# Reading a nanobody interface on a SpoVG family protein

The surface this nanobody covers is a patch of beta strands, an adjoining loop and part of a helix on a SpoVG family protein from Aquificaceae. It mixes aromatic and aliphatic side chains with charged ones.

Target sequence: MLKVEVVKFYPFELPGRKGGLVGYADVKLGEEVLIKAVKLMKNKHGGFYVQMPSIQLGDRSYDAVEILSRQLLEDIRRKVVDTYREEVKI

Starting nanobody: QVQLVESGGGLVQAGGSLTLSCVASGRTSGIYLMGWFRQAPGKEREFVAAILLPYDIPNYADSVKGRFTISRDDAKNTVYLQMNSLKPEETAVYYCAAVPLEDARGRRVVFRYWGQGTQVTVSS

Computed backbone of the complex, before any changes:
């Protein structure tokens, strides 16, 4: 299992905005890969999910990174959520 | 400890364009987010646009998407707001604002530093 570490978190809940975006995280995997600007999103029921960084080409958007392991994606989500809760709510 | 100075406001006809500038000075190294708000007479201050500095990621209020563009020149510590296709209802004082990372304790984004504002008047 790759070790997941959130290196940095930038809150991005803007006043007056009604959307799911909560912030951005830089996530390091196995001490060897750094994924920058992972989005932390909140759905309408208060649940959290993450989105990998994307490339915008015209009107279309393509994920620049795909996490193929469901277990790793869940670990990333959990670590980013925990970081958000500690840094924003403390 | 961070000073923000806006410029570029003025009078413009409806449908016209203006570029606002905001120069940051002082202890700017801890600032991660800069943006623009506006306040029309008798109304509450409202969000217009912001840019996340580490990644240059912009975000816009729905009312200005496609017409306004936020950008920055890191070498000059300057953030710009290009406003195109201006409408009379966008007449307001426009404020530059900034968020330091140290304000993350249990709060949403808190714009701690504010400029003095620059007047934008859009005539019919």
């Amino acid at each position: 299992m790759l070790k997941v570490e959130v290196v940095k978190f930038y809150p991005f809940e803007l006043p007056g905005r009604k959307g799911g975006l909560v912030g951005y995280a830089d996530v390091k995997l196995g001490e060897e890969v750094l994924i920058k600007a992972v989005k932390l999103m909140k759905n309408k029921h208060g649940g959290f999910y993450v989105q990998m960084p994307s490339i915008q080409l015209g009107d279309r958007s393509y994920d620049a990174v795909e996490i193929l392991s469901r277990q790793l994606l869940e670990d990333i989500r959990r670590k980013v959520v925990d970081t958000y809760r500690e840094e924003v709510k403390i | 400890q961070v000073q923000l100075v806006e410029s570029g406001g003025g009078l413009v006809q409806a449908g016209g364009s203006l570029t606002l500038s905001c120069v940051a000075s002082g202890r700017t190294s801890g600032i991660y987010l800069m943006g623009w708000f506006r306040q029309a007479p008798g109304k509450e201050r409202e969000f217009v646009a912001a840019i996340l500095l580490p990644y240059d990621i912009p975000n816009y209020a729905d009312s200005v998407k496609g017409r306004f563009t936020i950008s920055r020149d890191d070498a000059k510590n300057t953030v710009y707001l290009q406003m195109n296709s201006l409408k009379p209802e966008e007449t307001a004082v426009y404020y530059c604002a900034a968020v330091p990372l140290e304000d993350a304790r249990g709060r949403r984004v808190v714009f701690r530093y504010w400029g003095q504002g620059t007047q934008v008047t859009v005539s019919s």

Numbering runs sequentially along each chain, without an antibody numbering scheme. All structures here are predicted, and every binding outcome is computed from them rather than measured. Each variant makes one substitution in the binder and is compared with the reference, the best design so far, which is initially the starting nanobody.

## 1. R107->G

Against the reference, R107->G in CDR3 is predicted to leave binding about the same. The arginine only grazes target V88, and the glycine lies loosely near target P11, E13, Y84 and V88. Losing a long, charged side chain seems to cost little when it has no firm partner. The reference stays.

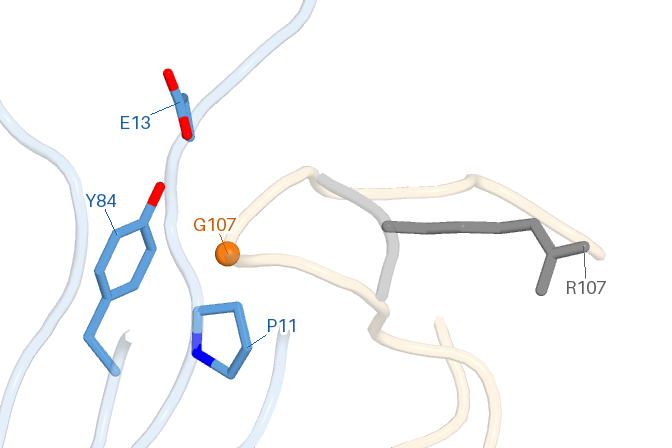
R107->G near target P11, E13 and Y84, with the old binder laid onto the new pose, the old side chain gray, the new one orange and target residues blue. These views use one predicted model apiece and draw its polar contacts as dashes; the text counts only contacts that most of the models share.

## 2. R105->F

The predicted effect of R105->F, also in CDR3, is neutral. The arginine brushes target E87, V88 and I90, while the phenylalanine makes a backbone-to-backbone hydrogen bond with V88. Such a bond needs no aromatic ring, and the ring itself finds no steady packing. The substitution is not kept.

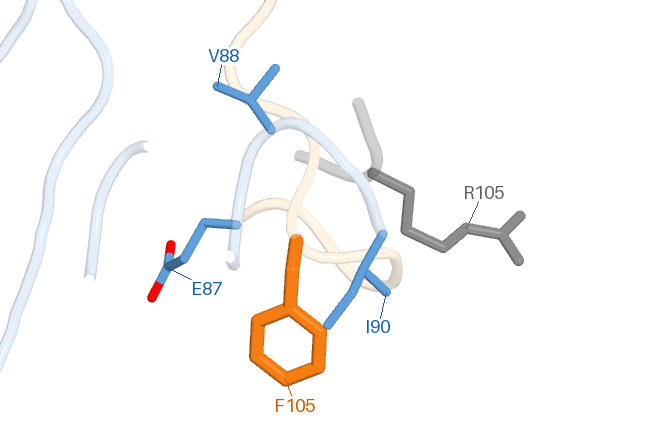
R105->F with target E87, V88 and I90.

## 3. Y55->N

With Y55->N in CDR2, the binder is expected to bind far more weakly than the reference. The tyrosine rests against target Y10, Y24, D26 and A37 and hydrogen-bonds to D26. The asparagine variant has no reliable pose, so its contacts cannot be read. Asparagine can form hydrogen bonds, but it probably lacks the reach and broad face needed here. Y55 stays.

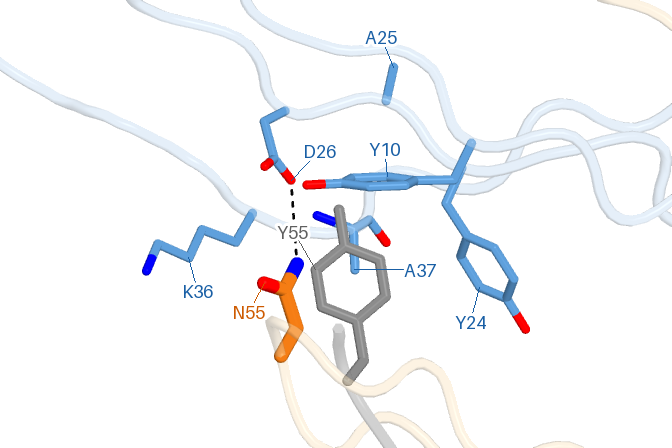
Y55->N with target Y10, Y24, D26 and A37.

## 4. R107->K

The sequence containing R107->K is predicted to bind with much the same tightness. The lysine keeps the positive charge and trades a glancing contact with target V88 for equally faint ones with E13 and Y84. Elsewhere, binder Y60 loses its backbone hydrogen bond to target R17, and binder K65 no longer sits near that like charge, changes that may offset each other. The reference is unchanged.

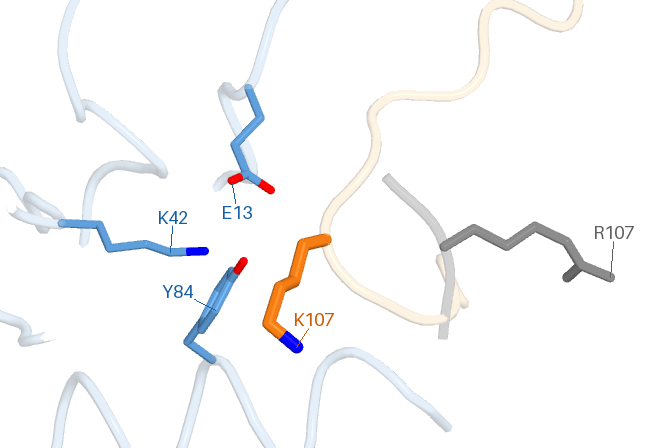
R107->K near target E13, K42 and Y84, with the old binder laid onto the new pose.

## 5. G106->N

With G106->N in CDR3, the binder's modelled hold on the target stays about level. The glycine's backbone hydrogen bond to target V88 gives way to light contact with E87 and I90, while binder R107 gains a hydrogen bond to target Y84. This stretch of loop appears able to meet the helix in several comparable ways. G106 is retained.

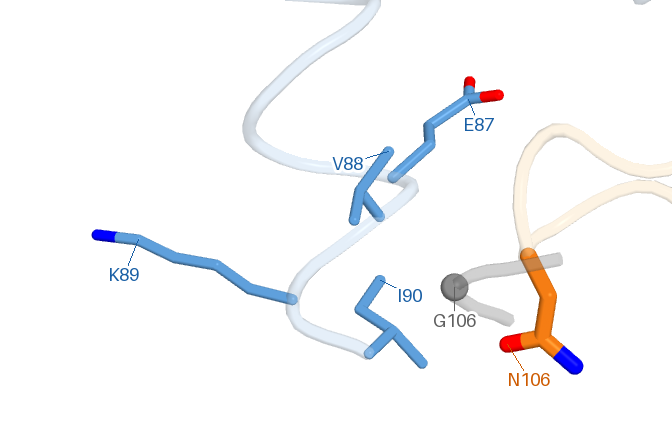
G106->N with target E87, V88, K89 and I90.

## 6. A104->V

The A104->V variant is predicted to bind about equally well. In this CDR3 position, alanine sits against target P11, whereas the bulkier valine leans on E87. Binder N59 also loses contact with target L14, and binder K65 is no longer close to target R17. The extra bulk seems to shift contacts without improving the fit, and the reference stands.

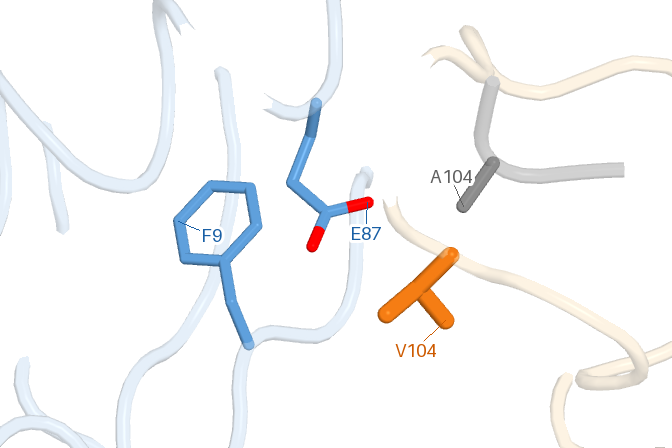
A104->V near target F9 and E87, with the old binder laid onto the new pose.

## 7. N59->M

Against the reference, N59->M in CDR2 leaves predicted binding essentially unchanged. Both side chains lie against target F12 and L14, but methionine lacks the asparagine's hydrogen bond to R17. Binder Y60 also loses its bond to R17, and binder L52 its contact with target Y10. A greasier side chain may compensate, or those bonds to R17 may be worth little. N59 stays.

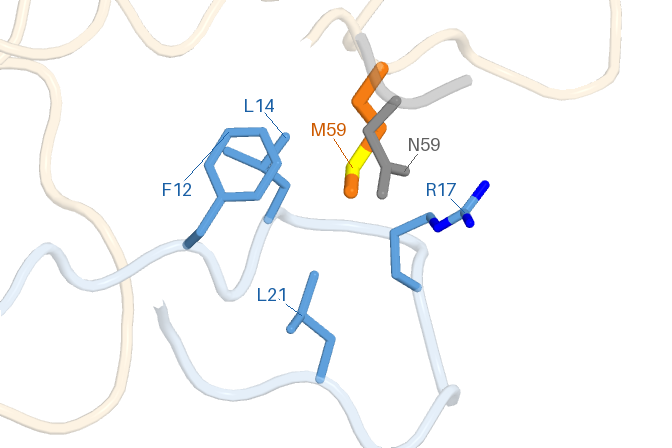
N59->M with target F12, L14, R17 and L21.

## 8. D103->E

D103->E in CDR3 has a neutral computed effect. Neither acid makes a lasting contact with the target, so lengthening the side chain by a carbon while keeping its charge has little to act on. The variant is set aside.

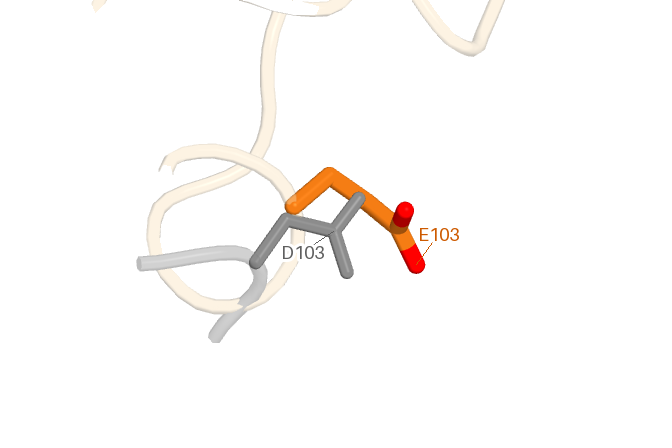
D103->E, with no target residue close enough to be drawn.

## 9. Y55->T

With Y55->T, the binder is predicted to bind more weakly than the reference. Threonine still meets target Y10 but gives up the tyrosine's contacts with Y24, D26 and A37, including the hydrogen bond. Binder A50 picks up target F12, while binder L52, N59 and Y60 lose their links to target F12, L14 and R17, respectively.

Together with the asparagine variant, this suggests that a small polar group cannot replace a ring that spans the strands and carries a hydroxyl to D26. The tyrosine is kept.

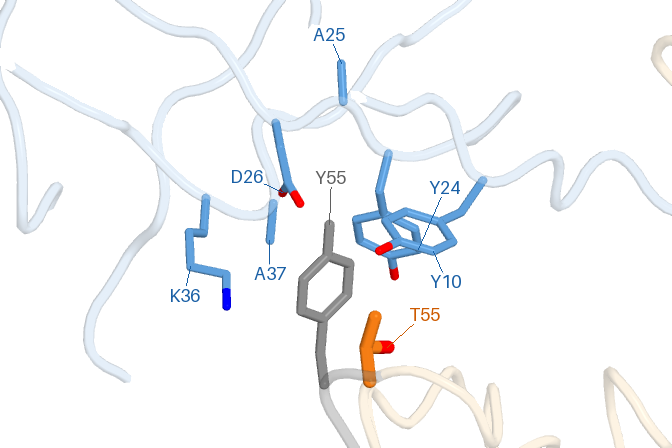
Y55->T with target Y10, Y24, D26 and A37.

## 10. L52->N

The sequence containing L52->N in CDR2 is expected to bind more loosely. Leucine nestles among target Y10, F12 and Y24, and asparagine retains only Y24. Other changes include new contact between binder A50 and target F12, a backbone hydrogen bond between binder V109 and target E13, and lost contact between binder N59 and target L14. The two side chains are similar in size, so the likely problem is a polar amide in an aromatic cluster. L52 stays.

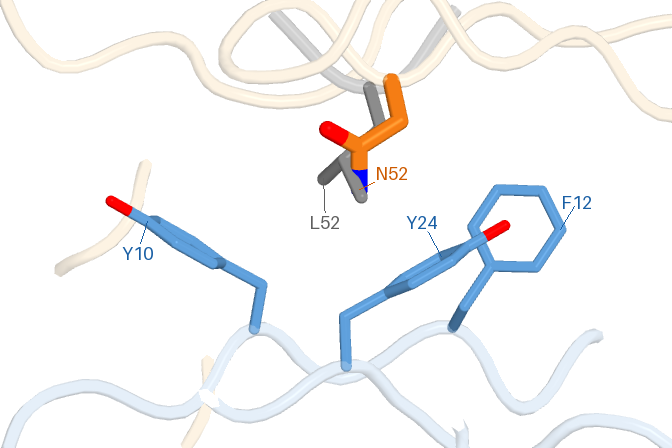
L52->N with target Y10, F12 and Y24.

## 11. L52->A

With L52->A, the binder's predicted grip holds about steady. Alanine keeps target F12 and Y24 but no longer reaches Y10. Its neighbours adjust: binder A50 meets target F12, binder P54 makes a backbone hydrogen bond to target Y24, and binder Y55 contacts target K36. Meanwhile, binder L101 and V109 lose target Y10 and E13, respectively.

Since alanine is tolerated and asparagine is not, nonpolar character seems to matter more here than filling the space. Without a gain, the reference remains.

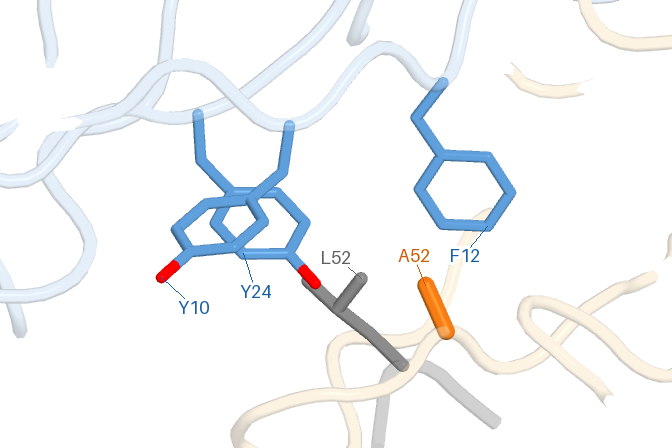
L52->A with target Y10, F12 and Y24.

## 12. L52->H

The L52->H variant is predicted to bind far worse. Where leucine fits among target Y10, F12 and Y24, histidine leaves the binder without a trustworthy placement. Its ring is both polar and rigid, which plausibly adds a shape mismatch to the polarity problem suggested by asparagine. Leucine is retained.

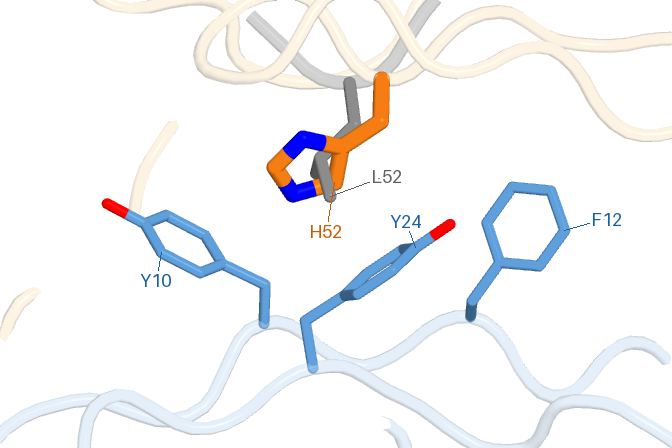
L52->H with target Y10, F12 and Y24.

## 13. R108->E

Against the reference, R108->E in CDR3 is predicted to make a better binder. The arginine only skims target E13. The glutamate settles against target L14 and P15 and hydrogen-bonds to the backbone of G16. Binder V109 gains a backbone-to-backbone hydrogen bond with target E13, and binder F111 gains contact with P15.

No salt bridge appears despite the charge reversal. The benefit more likely comes from CDR3 seating more closely along the target loop, where glutamate can pack with its carbon chain and accept a backbone hydrogen bond. This variant becomes the reference.

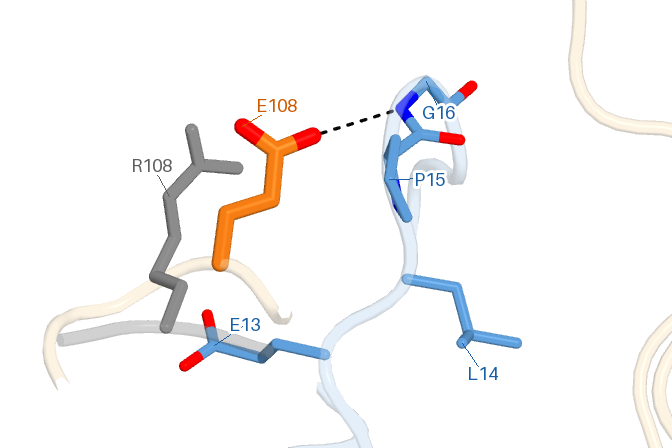
R108->E with target E13, L14, P15 and G16.

## 14. L101->G

The computed effect of L101->G in CDR3 is unfavorable. In the current reference, the leucine lies against target K8 and Y10, while glycine keeps no stable contact. Binder E108 also loses its contact with target L14 and its hydrogen bond to G16. Removing the leucine takes away nonpolar packing and may also make CDR3 too flexible to stay seated. The reference keeps L101.

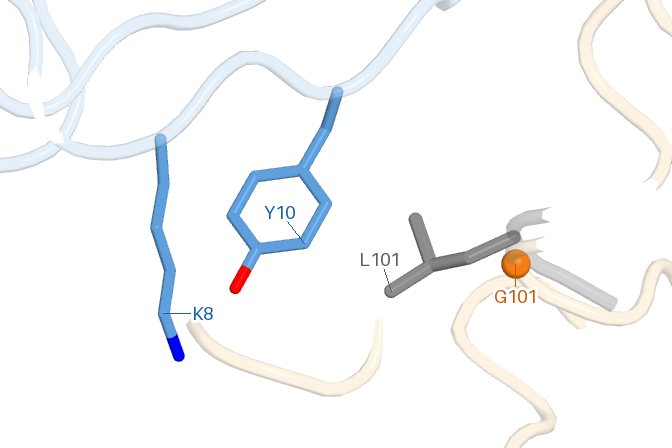
L101->G with target K8 and Y10.

## 15. Y32->H

With Y32->H in CDR1, the binder is expected to bind far more weakly than the reference. The tyrosine presses against target Y10 and P11 and hydrogen-bonds to the backbone of P11. No dependable pose emerges with histidine. Its ring is aromatic but smaller and more polar, and probably cannot supply the same packing and reach. Y32 stays.

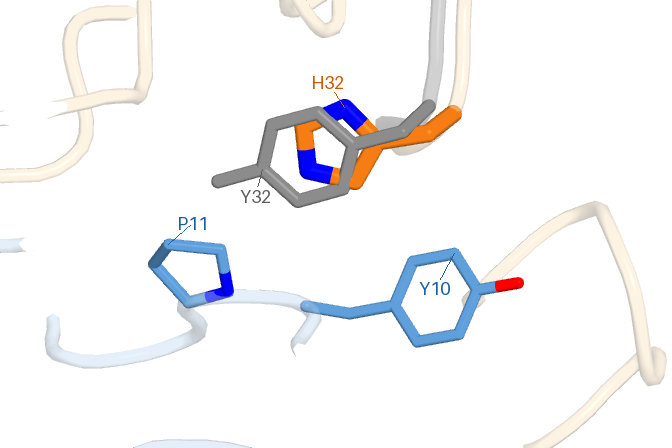
Y32->H with target Y10 and P11.

## 16. Y32->K

The sequence containing Y32->K is predicted to bind far more loosely. The complex again has no convincing arrangement to compare with the tyrosine's hold on target Y10 and P11. Lysine is long and can donate hydrogen bonds, but a flexible, charged chain is presumably a poor stand-in for a flat ring. It is not adopted.

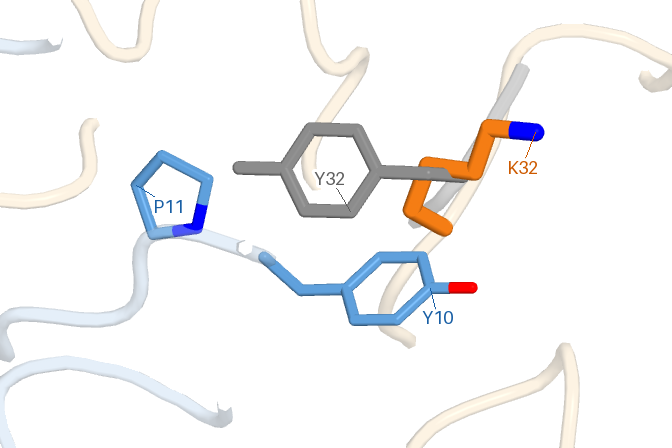
Y32->K with target Y10 and P11.

## 17. Y32->S

With Y32->S, the modelled hold on the target loosens greatly. Serine makes only slight contact with target Y10 and loses P11, hydrogen bond included. The disturbance spreads: binder F37, F47 and A50 lose target P15, R17 and L14, respectively, and the latter two binder residues now meet target F12.

Serine has a hydroxyl but no ring to position it. Taken together, the substitutions at this site suggest that tyrosine's ring and hydroxyl work as a unit. The reference is unchanged.

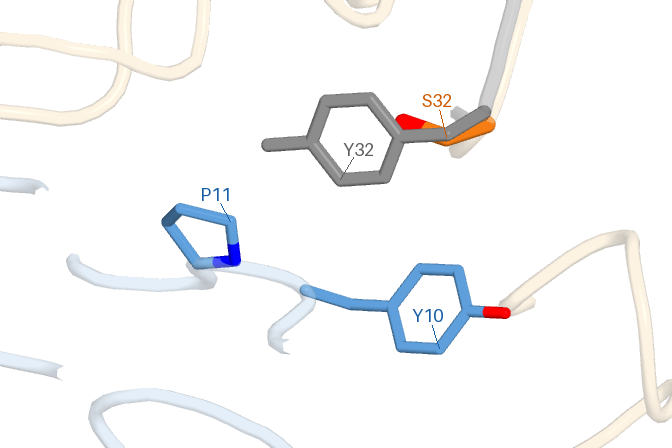
Y32->S with target Y10 and P11.

## 18. R107->G

The R107->G variant, now built on the reference carrying E108, is predicted to bind better. The arginine brushes target E13 and I90, and the glycine brushes E13 and Y84. Binder E108 loses its hydrogen bond to target G16, so the contacts do not explain the gain.

Glycine's backbone freedom might help the loop accommodate E108, though that is conjecture. The same substitution was neutral in the starting design, so its effect appears to depend on its neighbour. It is carried forward.

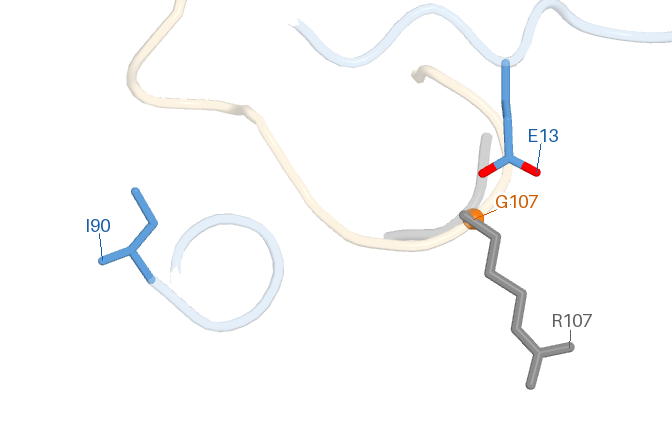
R107->G with target E13 and I90.

## The resulting design

The best design overall combines R108->E and R107->G. It is predicted to bind far better than the starting nanobody, although confidence in its modelled interface is only moderate.

Final nanobody: QVQLVESGGGLVQAGGSLTLSCVASGRTSGIYLMGWFRQAPGKEREFVAAILLPYDIPNYADSVKGRFTISRDDAKNTVYLQMNSLKPEETAVYYCAAVPLEDARGGEVVFRYWGQGTQVTVSS

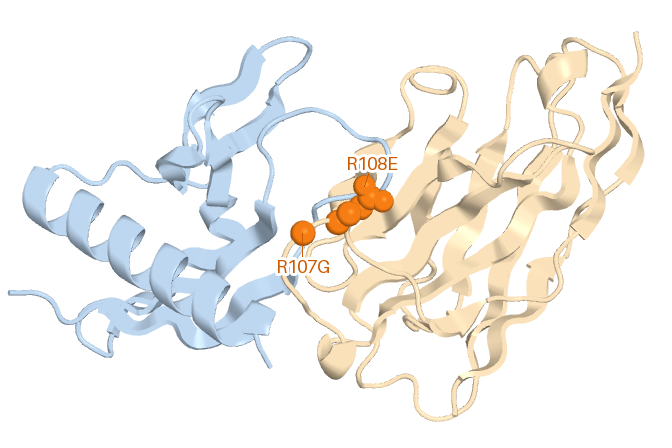
The whole final complex, with the target pale blue, the binder pale orange and the side chains that differ from the start shown as orange spheres.

## What this target wants from a binder

The predictions favor a binder that covers target Y10, P11, F12 and Y24 with aromatic and nonpolar side chains. Tyrosine is preferred at binder position 32, where it bonds to the target's P11 backbone, and at 55, where it spans the strands and bonds to target D26. Binder position 52 suits a nonpolar residue, either leucine or alanine, and 101 does better with leucine against target Y10 than with glycine.

Along the target loop from E13 to P15, the predictions favor a closely seated CDR3, with glutamate at 108, glycine beside it at 107, and V109 and F111 adding contact. Binder framework residues F37 and F47 also rest on this loop, and binder D62 forms a salt bridge with target R17, but none of them was varied. Binder positions 59 and 103 to 106 tolerate the substitutions tried without predicted gain.

The changes to avoid, by these predictions, are replacing either tyrosine with a smaller polar or a charged residue, putting a polar side chain at 52, and stripping the side chain from 101.